The target is an alpha/beta fold hydrolase from Atopococcus tabaci, possibly a single domain of it: MQARALSIWSNDTFLYARIYGKGRPLLLLHGNGETHQILDAQIRYFSSFRQVIAMDTRGHGKTGAGSGTLTFHRIANDIIRLLDYLNIESIQIIGFSDGGNLALYTAKHYPYRVNEMVIVGANFSPDGMLPKVLKETVWEYRMQRVMGTLIPAIRKKAAVTNLMLDELALRREDLPTIQQPVLVVAGSQDMILESHTHELAKLLPNGRANIVPGASHFLMMENPEEFNRLASDFLN

The starting binder is a nanobody (VHH): QVQLQESGGGLVQAGGSLRLSCAASGNTYAINRMGWYRQAPGKEREFVAGIYYGLPDYADSVKGRFTISRDNAKNTVYLQMNSLKPEDTAVYYCAARKYFALFDYWGQGTQVTVSS

Folding the sequences together gives this model.
């Protein structure tokens, strides 16, 4: 699979992205602690008929965190700078987990730059996670904070983990303002509460929920053929 | 909390095969990586094979002989070990990691002994 690698200056870091194929642009956003590489099945499928853009978001993979607090707002600005560099006025997005939350955030703050979205295992609040998963995440974050006082790599990990917690920048009242069509996908065995997925879709004026029976949080990787078809049908 | 239970170890002659299994139970929702490590007497624990978001990876010493696979519905990872050599003799440990975690969960280990 042939790709063009980009490194684009965004204030205090170089944004790493890969571009595949030709056609109508499609942005792929990975989840917490990941890189564009985990979306390989989507890249392979969509690049045969779309221009696929897969970035490593700030603080992930080959994109450094820069200085200051790692926040959804800074990452959304990085996305806009990437679109400006590529001369893309607006784009459809497929976002996995944190990448789905980020897609919603970007659409809220830059509504003219984002078209339709497919978001997978997304949440607008930490309490959208199963209670036992949230409790574990908070405990892991606290441990990372303590160890990060001595170990810079763990400090960086803590900042990334916090995007799921204190720096999750969506609020319930934000969702009704997001007018773009959104397909909200989750597995029936997901770590995101099914009720939260339905609530998310309901709060979005043009939202639709799709619960995949038997699927986990990682449905995009576990059954990519089914997901790719579902996403392609929604995105046209 | 995750518990990992290995099975399938044992004694086998050189050139033989074994299939190891590792079942994950408990709070498994966030596990994105499972794999196998081994430790021979007097040696450090070393990576054998792993699956990360469905992508397998192998240590050079086992490529072509070992195959890792995962049953996602059962949260179980398998290690098919073919063409076994005496130097494959070790305790084999299953490991799993959650995407937000610093540390792996570990099983208790299963003994594999390859006689010549």
């Amino acid at each position: 699979m042939q790709a063009r690698a980009l490194s684009i200056w965004s204030n205090d870091t170089f944004l790493y992205a890969r571009i595949y194929g030709k056609g109508r642009p499609l942005l792929l956003l990975h989840g917490n602690g990941e890189t564009h590489q985990i979306l390989d099945a989507q890249i392979r499928y969509f690049s045969s008929f779309r221009q696929v853009i897969a970035m490593d978001t700030r603080g992930h993979g080959k994109t450094g965190a820069g200085s200051g607090t790692l926040t959804f707002h800074r990452i959304a600005n990085d996305i806009i700078r990437l679109l400006d560099y590529l001369n893309i006025e607006s784009i459809q997005i497929i976002g996995f987990s944190d990448g789905g939350n980020l897609a919603l955030y970007t659409a809220k703050h830059y509504p003219y730059r984002v078209n339709e979205m497919v978001i997978v295992g997304a949440n607008f609040s930490p309490d959208g996670m199963l209670p036992k998963v949230l409790k574990e995440t908070v405990w892991e974050y606290r441990m990372q904070r303590v160890m990060g006082t001595l170990i810079p790599a763990i400090r960086k990990k803590a900042a990334v983990t916090n995007l799921m917690l204190d720096e999750l920048a969506l609020r319930r009242e934000d969702l009704p303002t997001i007018q773009q069509p959104v397909l909200v996908v989750a597995g029936s065995q997901d770590m995101i509460l099914e009720s939260h997925t339905h609530e998310l879709a309901k709060l979005l004026p043009n939202g639709r929920a799709n619960i995949v029976p038997g699927a986990s949080h990682f449905l995009m990787m576990e059954n990519p053929e089914e997901f790719n078809r579902l996403a392609s049908d929604f995105l046209n | 909390q995750v518990q990992l239970q290995e099975s399938g170890g044992g004694l086998v002659q050189a050139g033989g095969s074994l299939r190891l299994s590792c079942a994950a139970s408990g709070n498994t929702y966030a596990i994105n990586r499972m794999g196998w490590y081994r430790q021979a007497p007097g040696k450090e624990r070393e990576f054998v094979a792993g699956i990360y978001y469905g992508l397998p990876d192998y240590a050079d010493s086992v490529k072509g002989r070992f195959t890792i696979s995962r049953d996602n519905a059962k949260n179980t990872v398998y290690l098919q070990m073919n063409s076994l050599k005496p130097e494959d003799t070790a305790v084999y440990y299953c490991a799993a990691r959650k995407y937000f975690a610093l540390f792996d969960y570990w099983g208790q280990g299963t003994q594999v002994t390859v006689s010549s």

The site is largely helical, with some loops. It includes a charged stretch of the target (Lys132, Glu136, Glu140), nonpolar side chains such as Met147, Met164, Met191 and Phe218, and an area around Glu34, Ile38 and Asp40. All three CDRs reach it, and numbering is sequential along each chain, without an antibody scheme.

All structures and effects on binding here are computed, not measured. Each variant is compared with the baseline, the best design up to that point.

## Variant 1: Y29W

Q: The binder's Tyr29, in CDR1, lies against the target's Leu130, Lys132, Val133, Gln189, Asp190 and Met191. Does Y29W give better predicted affinity than the baseline has?

A: No, poorer, so Tyr29 stays. Tryptophan retains only the target's Leu130 and Val133. Its larger ring probably fits this space badly.

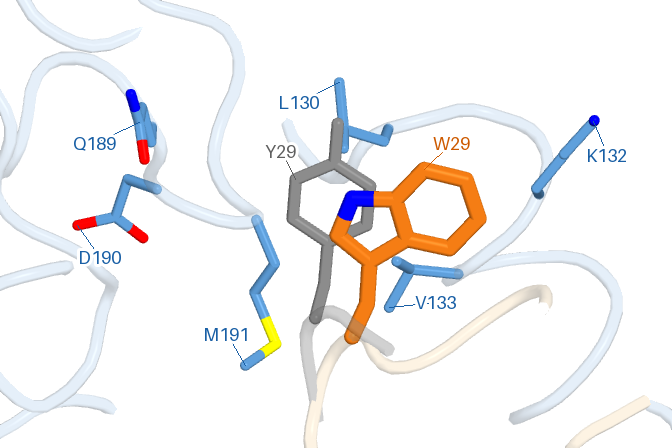
Y29W near the target's Leu130, Val133 and Met191, with the old side chain gray, the new one orange and target residues blue. Dashes in these pictures mark polar contacts in a single prediction; the text goes by what most predictions agree on, which may be fewer bonds.

## Variant 2: Y29L

Q: How would Y29L, replacing the same tyrosine with a smaller aliphatic side chain, change the interaction?

A: The prediction is little change, and the baseline stands. Leucine only grazes the target's Leu130, Lys132, Gln189, Met191 and Phe218, which suggests that the tyrosine's broad packing adds little.

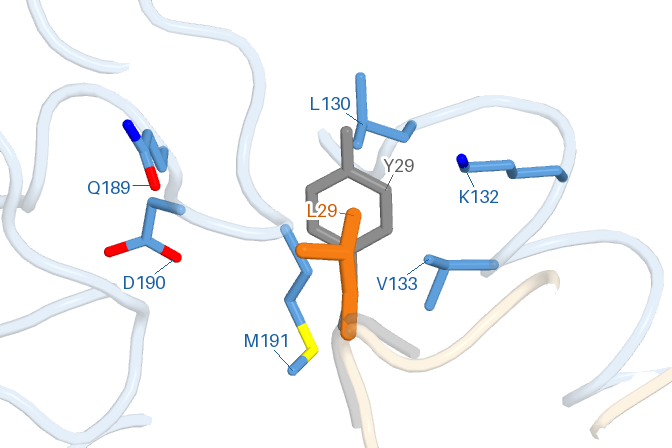
Y29L with the target's Leu130, Lys132, Gln189 and Met191.

## Variant 3: Y99L

Q: In CDR3, the binder's Tyr99 packs against the target's Asn32, Met164 and Met191, and makes a backbone hydrogen bond with Lys157. Is Y99L better, worse or the same for binding?

A: Worse, as modelled, and it is dropped. Leucine gives up those contacts and touches the target's Glu34, while the binder's Leu102 picks up target Lys157. A flat ring probably fills the space by the methionines better.

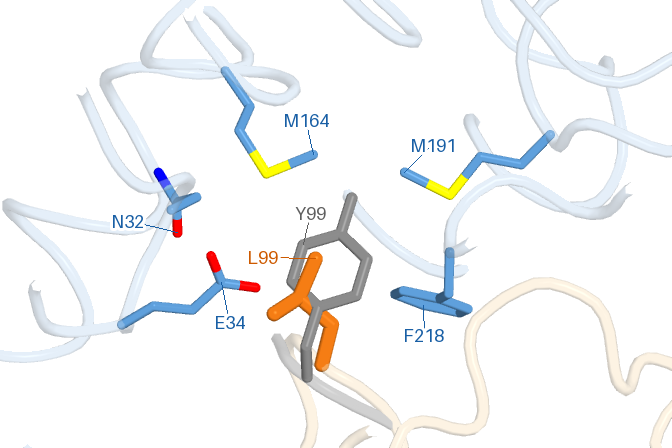
Y99L with the target's Asn32, Glu34, Met164 and Met191.

## Variant 4: Y29V

Q: Y29V puts a short, branched side chain where the binder's Tyr29 spans the target's Leu130 and Gln189. Does it favour or disfavour binding?

A: It is predicted to do neither, so tyrosine remains. Valine rests on the target's Leu130 and Met191, and this modest nonpolar contact appears sufficient.

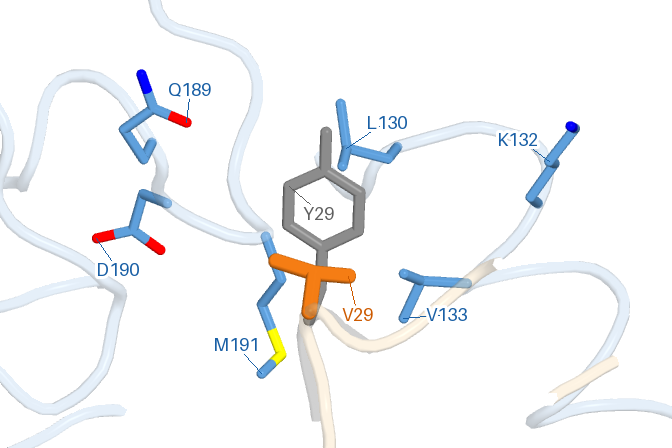
Y29V with the target's Leu130, Val133 and Met191.

## Variant 5: N32R

Q: The binder's Asn32, in CDR1, sits against the target's Phe218. Does N32R improve affinity?

A: No, predicted affinity is far poorer, and Asn32 stays. Arginine forms a salt bridge with the target's Glu34 and a hydrogen bond to the Gly33 backbone, but approaches the positive Lys157. Binder Tyr29 loses target Val133 and Met191, and binder Leu102 loses its backbone bond with Glu140. Repulsion and displaced neighbours probably outweigh the new bonds.

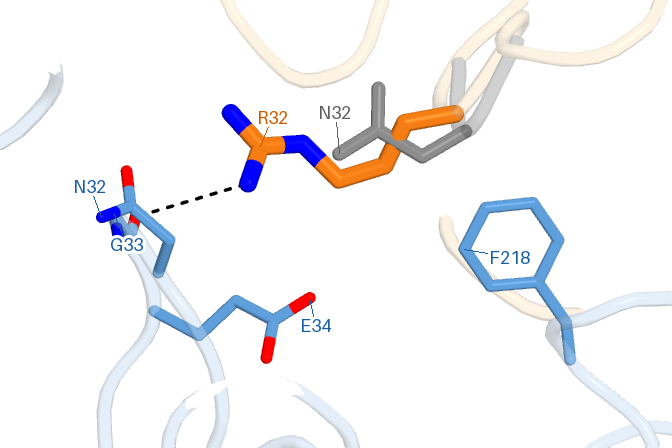
N32R with the target's Gly33, Glu34 and Phe218.

## Variant 6: K98A

Q: The binder's Lys98, in CDR3, forms a salt bridge with the target's Glu136. How would K98A change the interaction?

A: It is expected to make little difference and is not kept. Alanine has no lasting target contact, while binder Asn27 gains a hydrogen bond to the backbone of target Lys132. That may compensate, or the salt bridge may be worth little.

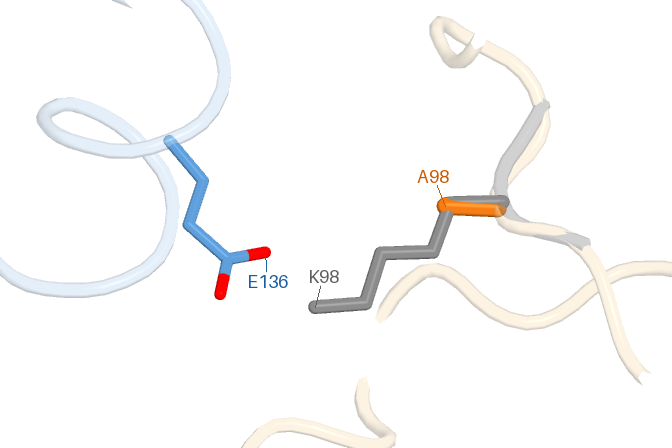
K98A with the target's Glu136.

## Variant 7: L102R

Q: The binder's Leu102, in CDR3, nestles against the target's Met143, Gln144 and Ile154, with a backbone hydrogen bond to Glu140. Is L102R better, worse or the same?

A: Much worse in the prediction, so leucine stays. The variant cannot be placed reliably on the target, leaving its contacts unknown. A long, charged side chain plausibly suits this mostly nonpolar patch poorly.

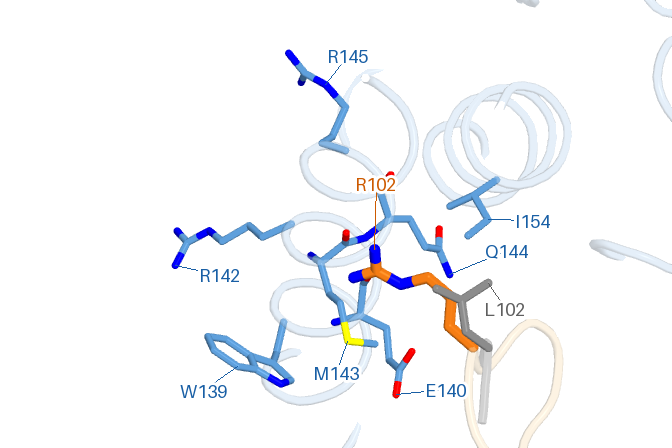
L102R laid onto the baseline's pose, near the target's Glu140, Met143, Gln144 and Ile154.

## Variant 8: Y53L

Q: In CDR2, the binder's Tyr53 hydrogen-bonds to the target's Glu34 and packs against it, Ile38, Phe218 and Met221. Comment on whether Y53L favours or disfavours binding.

A: It does neither in the model, and the baseline is unchanged. Leucine loses the target's Glu34 but keeps the nonpolar partners, so hydrophobic packing seems to matter more than the hydrogen bond.

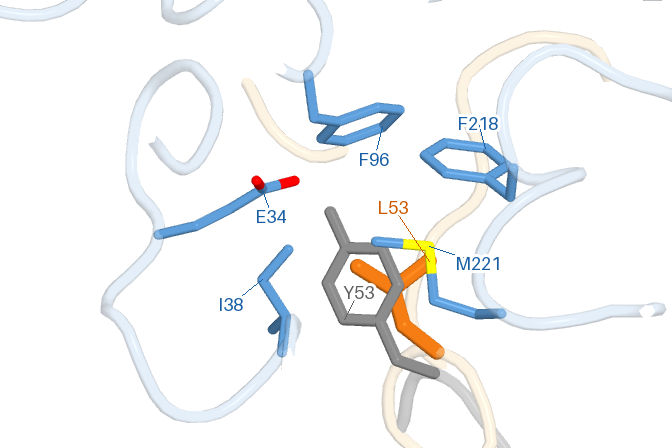
Y53L with the target's Glu34, Ile38, Phe218 and Met221.

## Variant 9: I31F

Q: The binder's Ile31, in CDR1, only brushes the target's Phe218. Does I31F give better affinity?

A: No, the computed result is far poorer, and Ile31 stays. No dependable binding arrangement emerges, so contacts cannot explain the loss. The ring may disturb the binder's own loop.

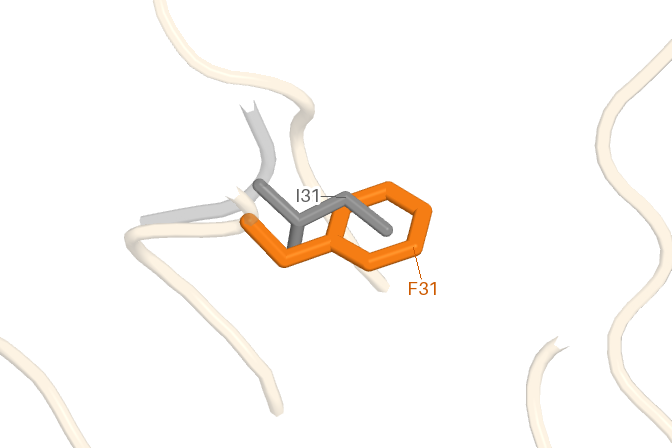
I31F laid onto the baseline's pose, with no target residue near enough to draw.

## Variant 10: Y99F

Q: Y99F removes the hydroxyl from the binder's Tyr99, beside the target's Asn32, Met164 and Met191. How would it change the interaction?

A: It is predicted to strengthen it, and this variant becomes the baseline. Phenylalanine keeps the tyrosine's contacts and adds the target's Phe218, while binder Phe100 gains target Met164. Without a polar tip, the ring probably settles better among these nonpolar side chains.

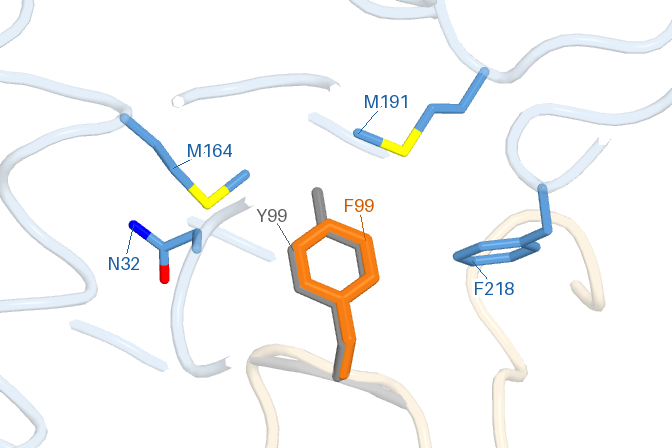
Y99F with the target's Asn32, Met164, Met191 and Phe218.

## Variant 11: A30G

Q: The binder's Ala30, in CDR1, lightly touches the target's Met191 and Phe218. Is A30G better, worse or the same as the baseline, which now carries Y99F?

A: About the same, as computed, so alanine remains. Glycine just reaches the target's Phe218. Binder Tyr29 loses target Gln189 and binder Phe100 loses target Met164, apparently at little cost.

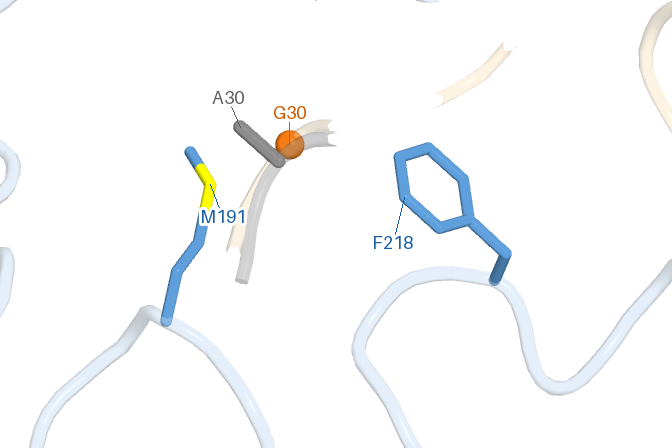
A30G with the target's Met191 and Phe218.

## Variant 12: Y29E

Q: The binder's Tyr29 now contacts the target's Leu130, Lys132, Val133, Gln189 and Met191. Does Y29E favour or disfavour binding?

A: Neither, by prediction, and it is not adopted. Glutamate keeps the target's Leu130 and Met191 and forms a salt bridge with Lys132, while binder Asn72 gains a hydrogen bond to target Glu222. This position seems to accept varied chemistry, provided it is no bulkier than tyrosine.

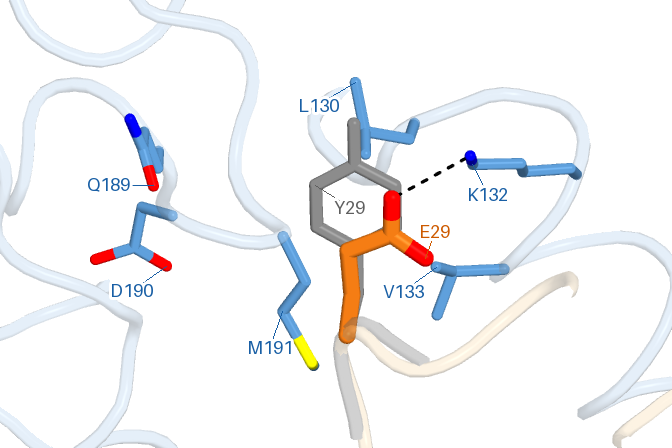
Y29E with the target's Leu130, Lys132 and Met191.

## Variant 13: L102K

Q: The binder's Leu102 still lies against the target's Met143, Gln144 and Ile154. Does L102K improve affinity?

A: No, modelled affinity is far poorer, and leucine stays. As with arginine, no trustworthy placement is found. Both results suggest that this patch disfavours a long, positive side chain, despite the target's nearby Glu140.

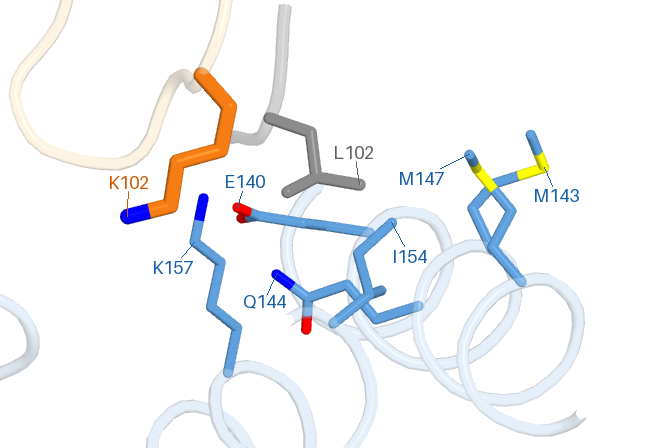
L102K with the target's Glu140, Met143, Gln144 and Ile154.

## Variant 14: F99W

Q: The binder's Phe99 contacts the target's Asn32, Met164, Met191 and Phe218. How would F99W change the interaction?

A: It is predicted to weaken it greatly, so Phe99 is retained. Tryptophan keeps the same partners, and binder Leu102 loses target Met143. This hardly explains so large a drop, though the bigger ring may strain the fit.

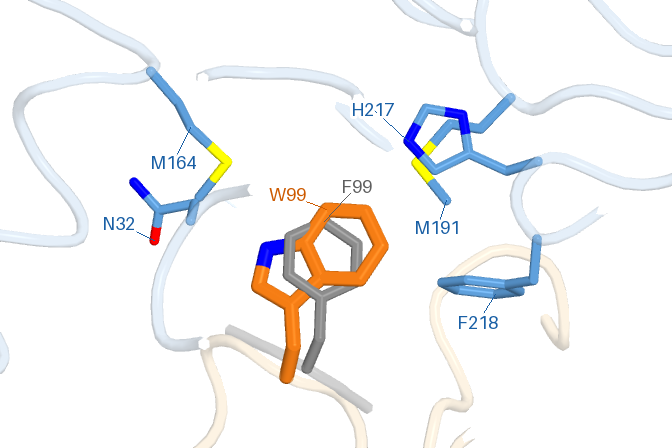
F99W with the target's Asn32, Met164, Met191 and Phe218.

## Variant 15: K98R

Q: K98R keeps the positive charge with which the binder's Lys98 pairs with the target's Glu136. Is it better, worse or the same?

A: Worse in the model, and lysine stays. Arginine bridges both Glu136 and Glu140 of the target, and binder Gln1 and Asn27 gain contacts. However, binder Tyr29 loses target Lys132, and binder Asn72 loses target Glu222. Since alanine is tolerated, charge pairing here probably offers too little to offset a shifted fit.

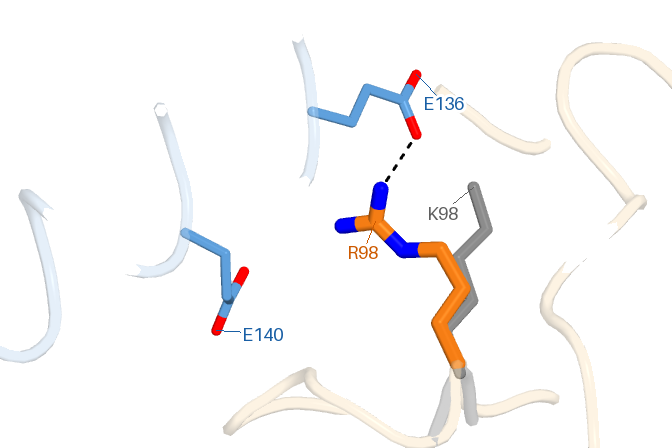
K98R with the target's Glu136 and Glu140.

## Variant 16: A30R

Q: A30R places a long, positive side chain where the binder's Ala30 skims the target's Met191 and Phe218. Comment on its effect on binding.

A: It strongly disfavours predicted binding and is discarded. Arginine packs against the target's Val133, Glu136 and Met191, with salt bridges to Glu136 and Glu140. Binder Phe100 trades target Glu136 for Thr161, binder Phe99 loses its backbone bond with Lys157, and binder Tyr29 loses Gln189. Arginine likely crowds CDR3, which glycine and alanine would not.

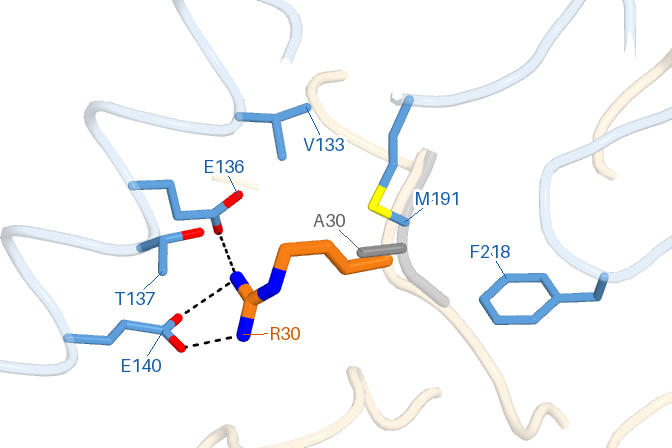
A30R with the target's Val133, Glu136, Glu140 and Met191.

## Variant 17: L55K

Q: The binder's Leu55, in CDR2, has no consistent contact with the target. Does L55K give better affinity than the baseline has?

A: Yes, better predicted affinity, and it is carried forward. Lysine forms a salt bridge with the target's Asp40, although binder Leu102 loses target Met143. The gain probably comes from pairing charges at a position with no interface packing to sacrifice.

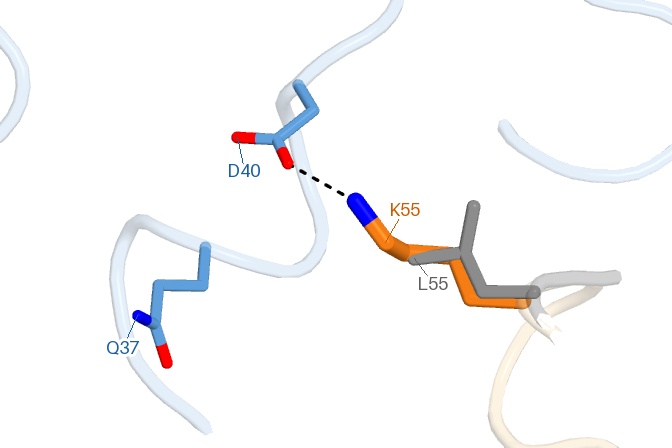
L55K with the target's Gln37 and Asp40.

## The final design

The best design overall is L55K+Y99F: QVQLQESGGGLVQAGGSLRLSCAASGNTYAINRMGWYRQAPGKEREFVAGIYYGKPDYADSVKGRFTISRDNAKNTVYLQMNSLKPEDTAVYYCAARKFFALFDYWGQGTQVTVSS

It is predicted to bind better than the starting nanobody, with a confidently modelled interface.

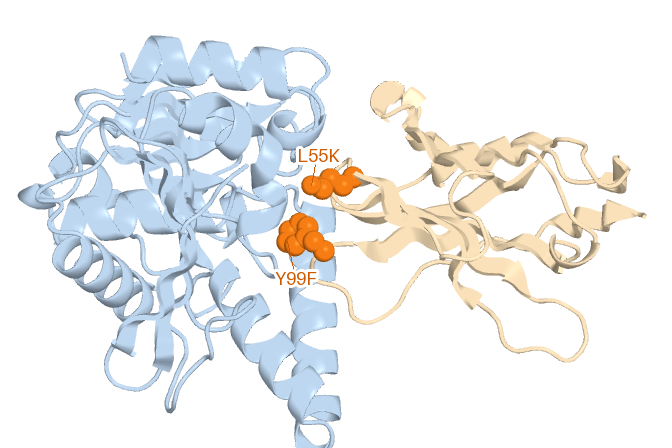
The final complex, with the target pale blue, the binder pale orange and the side chains changed by L55K+Y99F as orange spheres.

## What this target wants

The predictions favour nonpolar side chains of the right size in CDR3. Binder position 99 does best with phenylalanine against the target's Met164, Met191 and Phe218, ahead of tyrosine, leucine and tryptophan. Position 102 prefers leucine to arginine or lysine beside target Met147 and Ile154. The binder's Phe100 and Phe103 also pack against the target, but remain untested.

In CDR2, the models favour lysine at 55 to pair with target Asp40, and accept tyrosine or leucine at 53 against target Ile38, Phe218 and Met221. In CDR1, position 29 tolerates tyrosine, leucine, valine or glutamate, and position 30 suits a small residue.

The predictions argue against extra bulk, namely tryptophan at binder positions 29 and 99 or phenylalanine at 31. They also disfavour arginine at 30, 32 and 98, where new salt bridges come at the expense of existing contacts.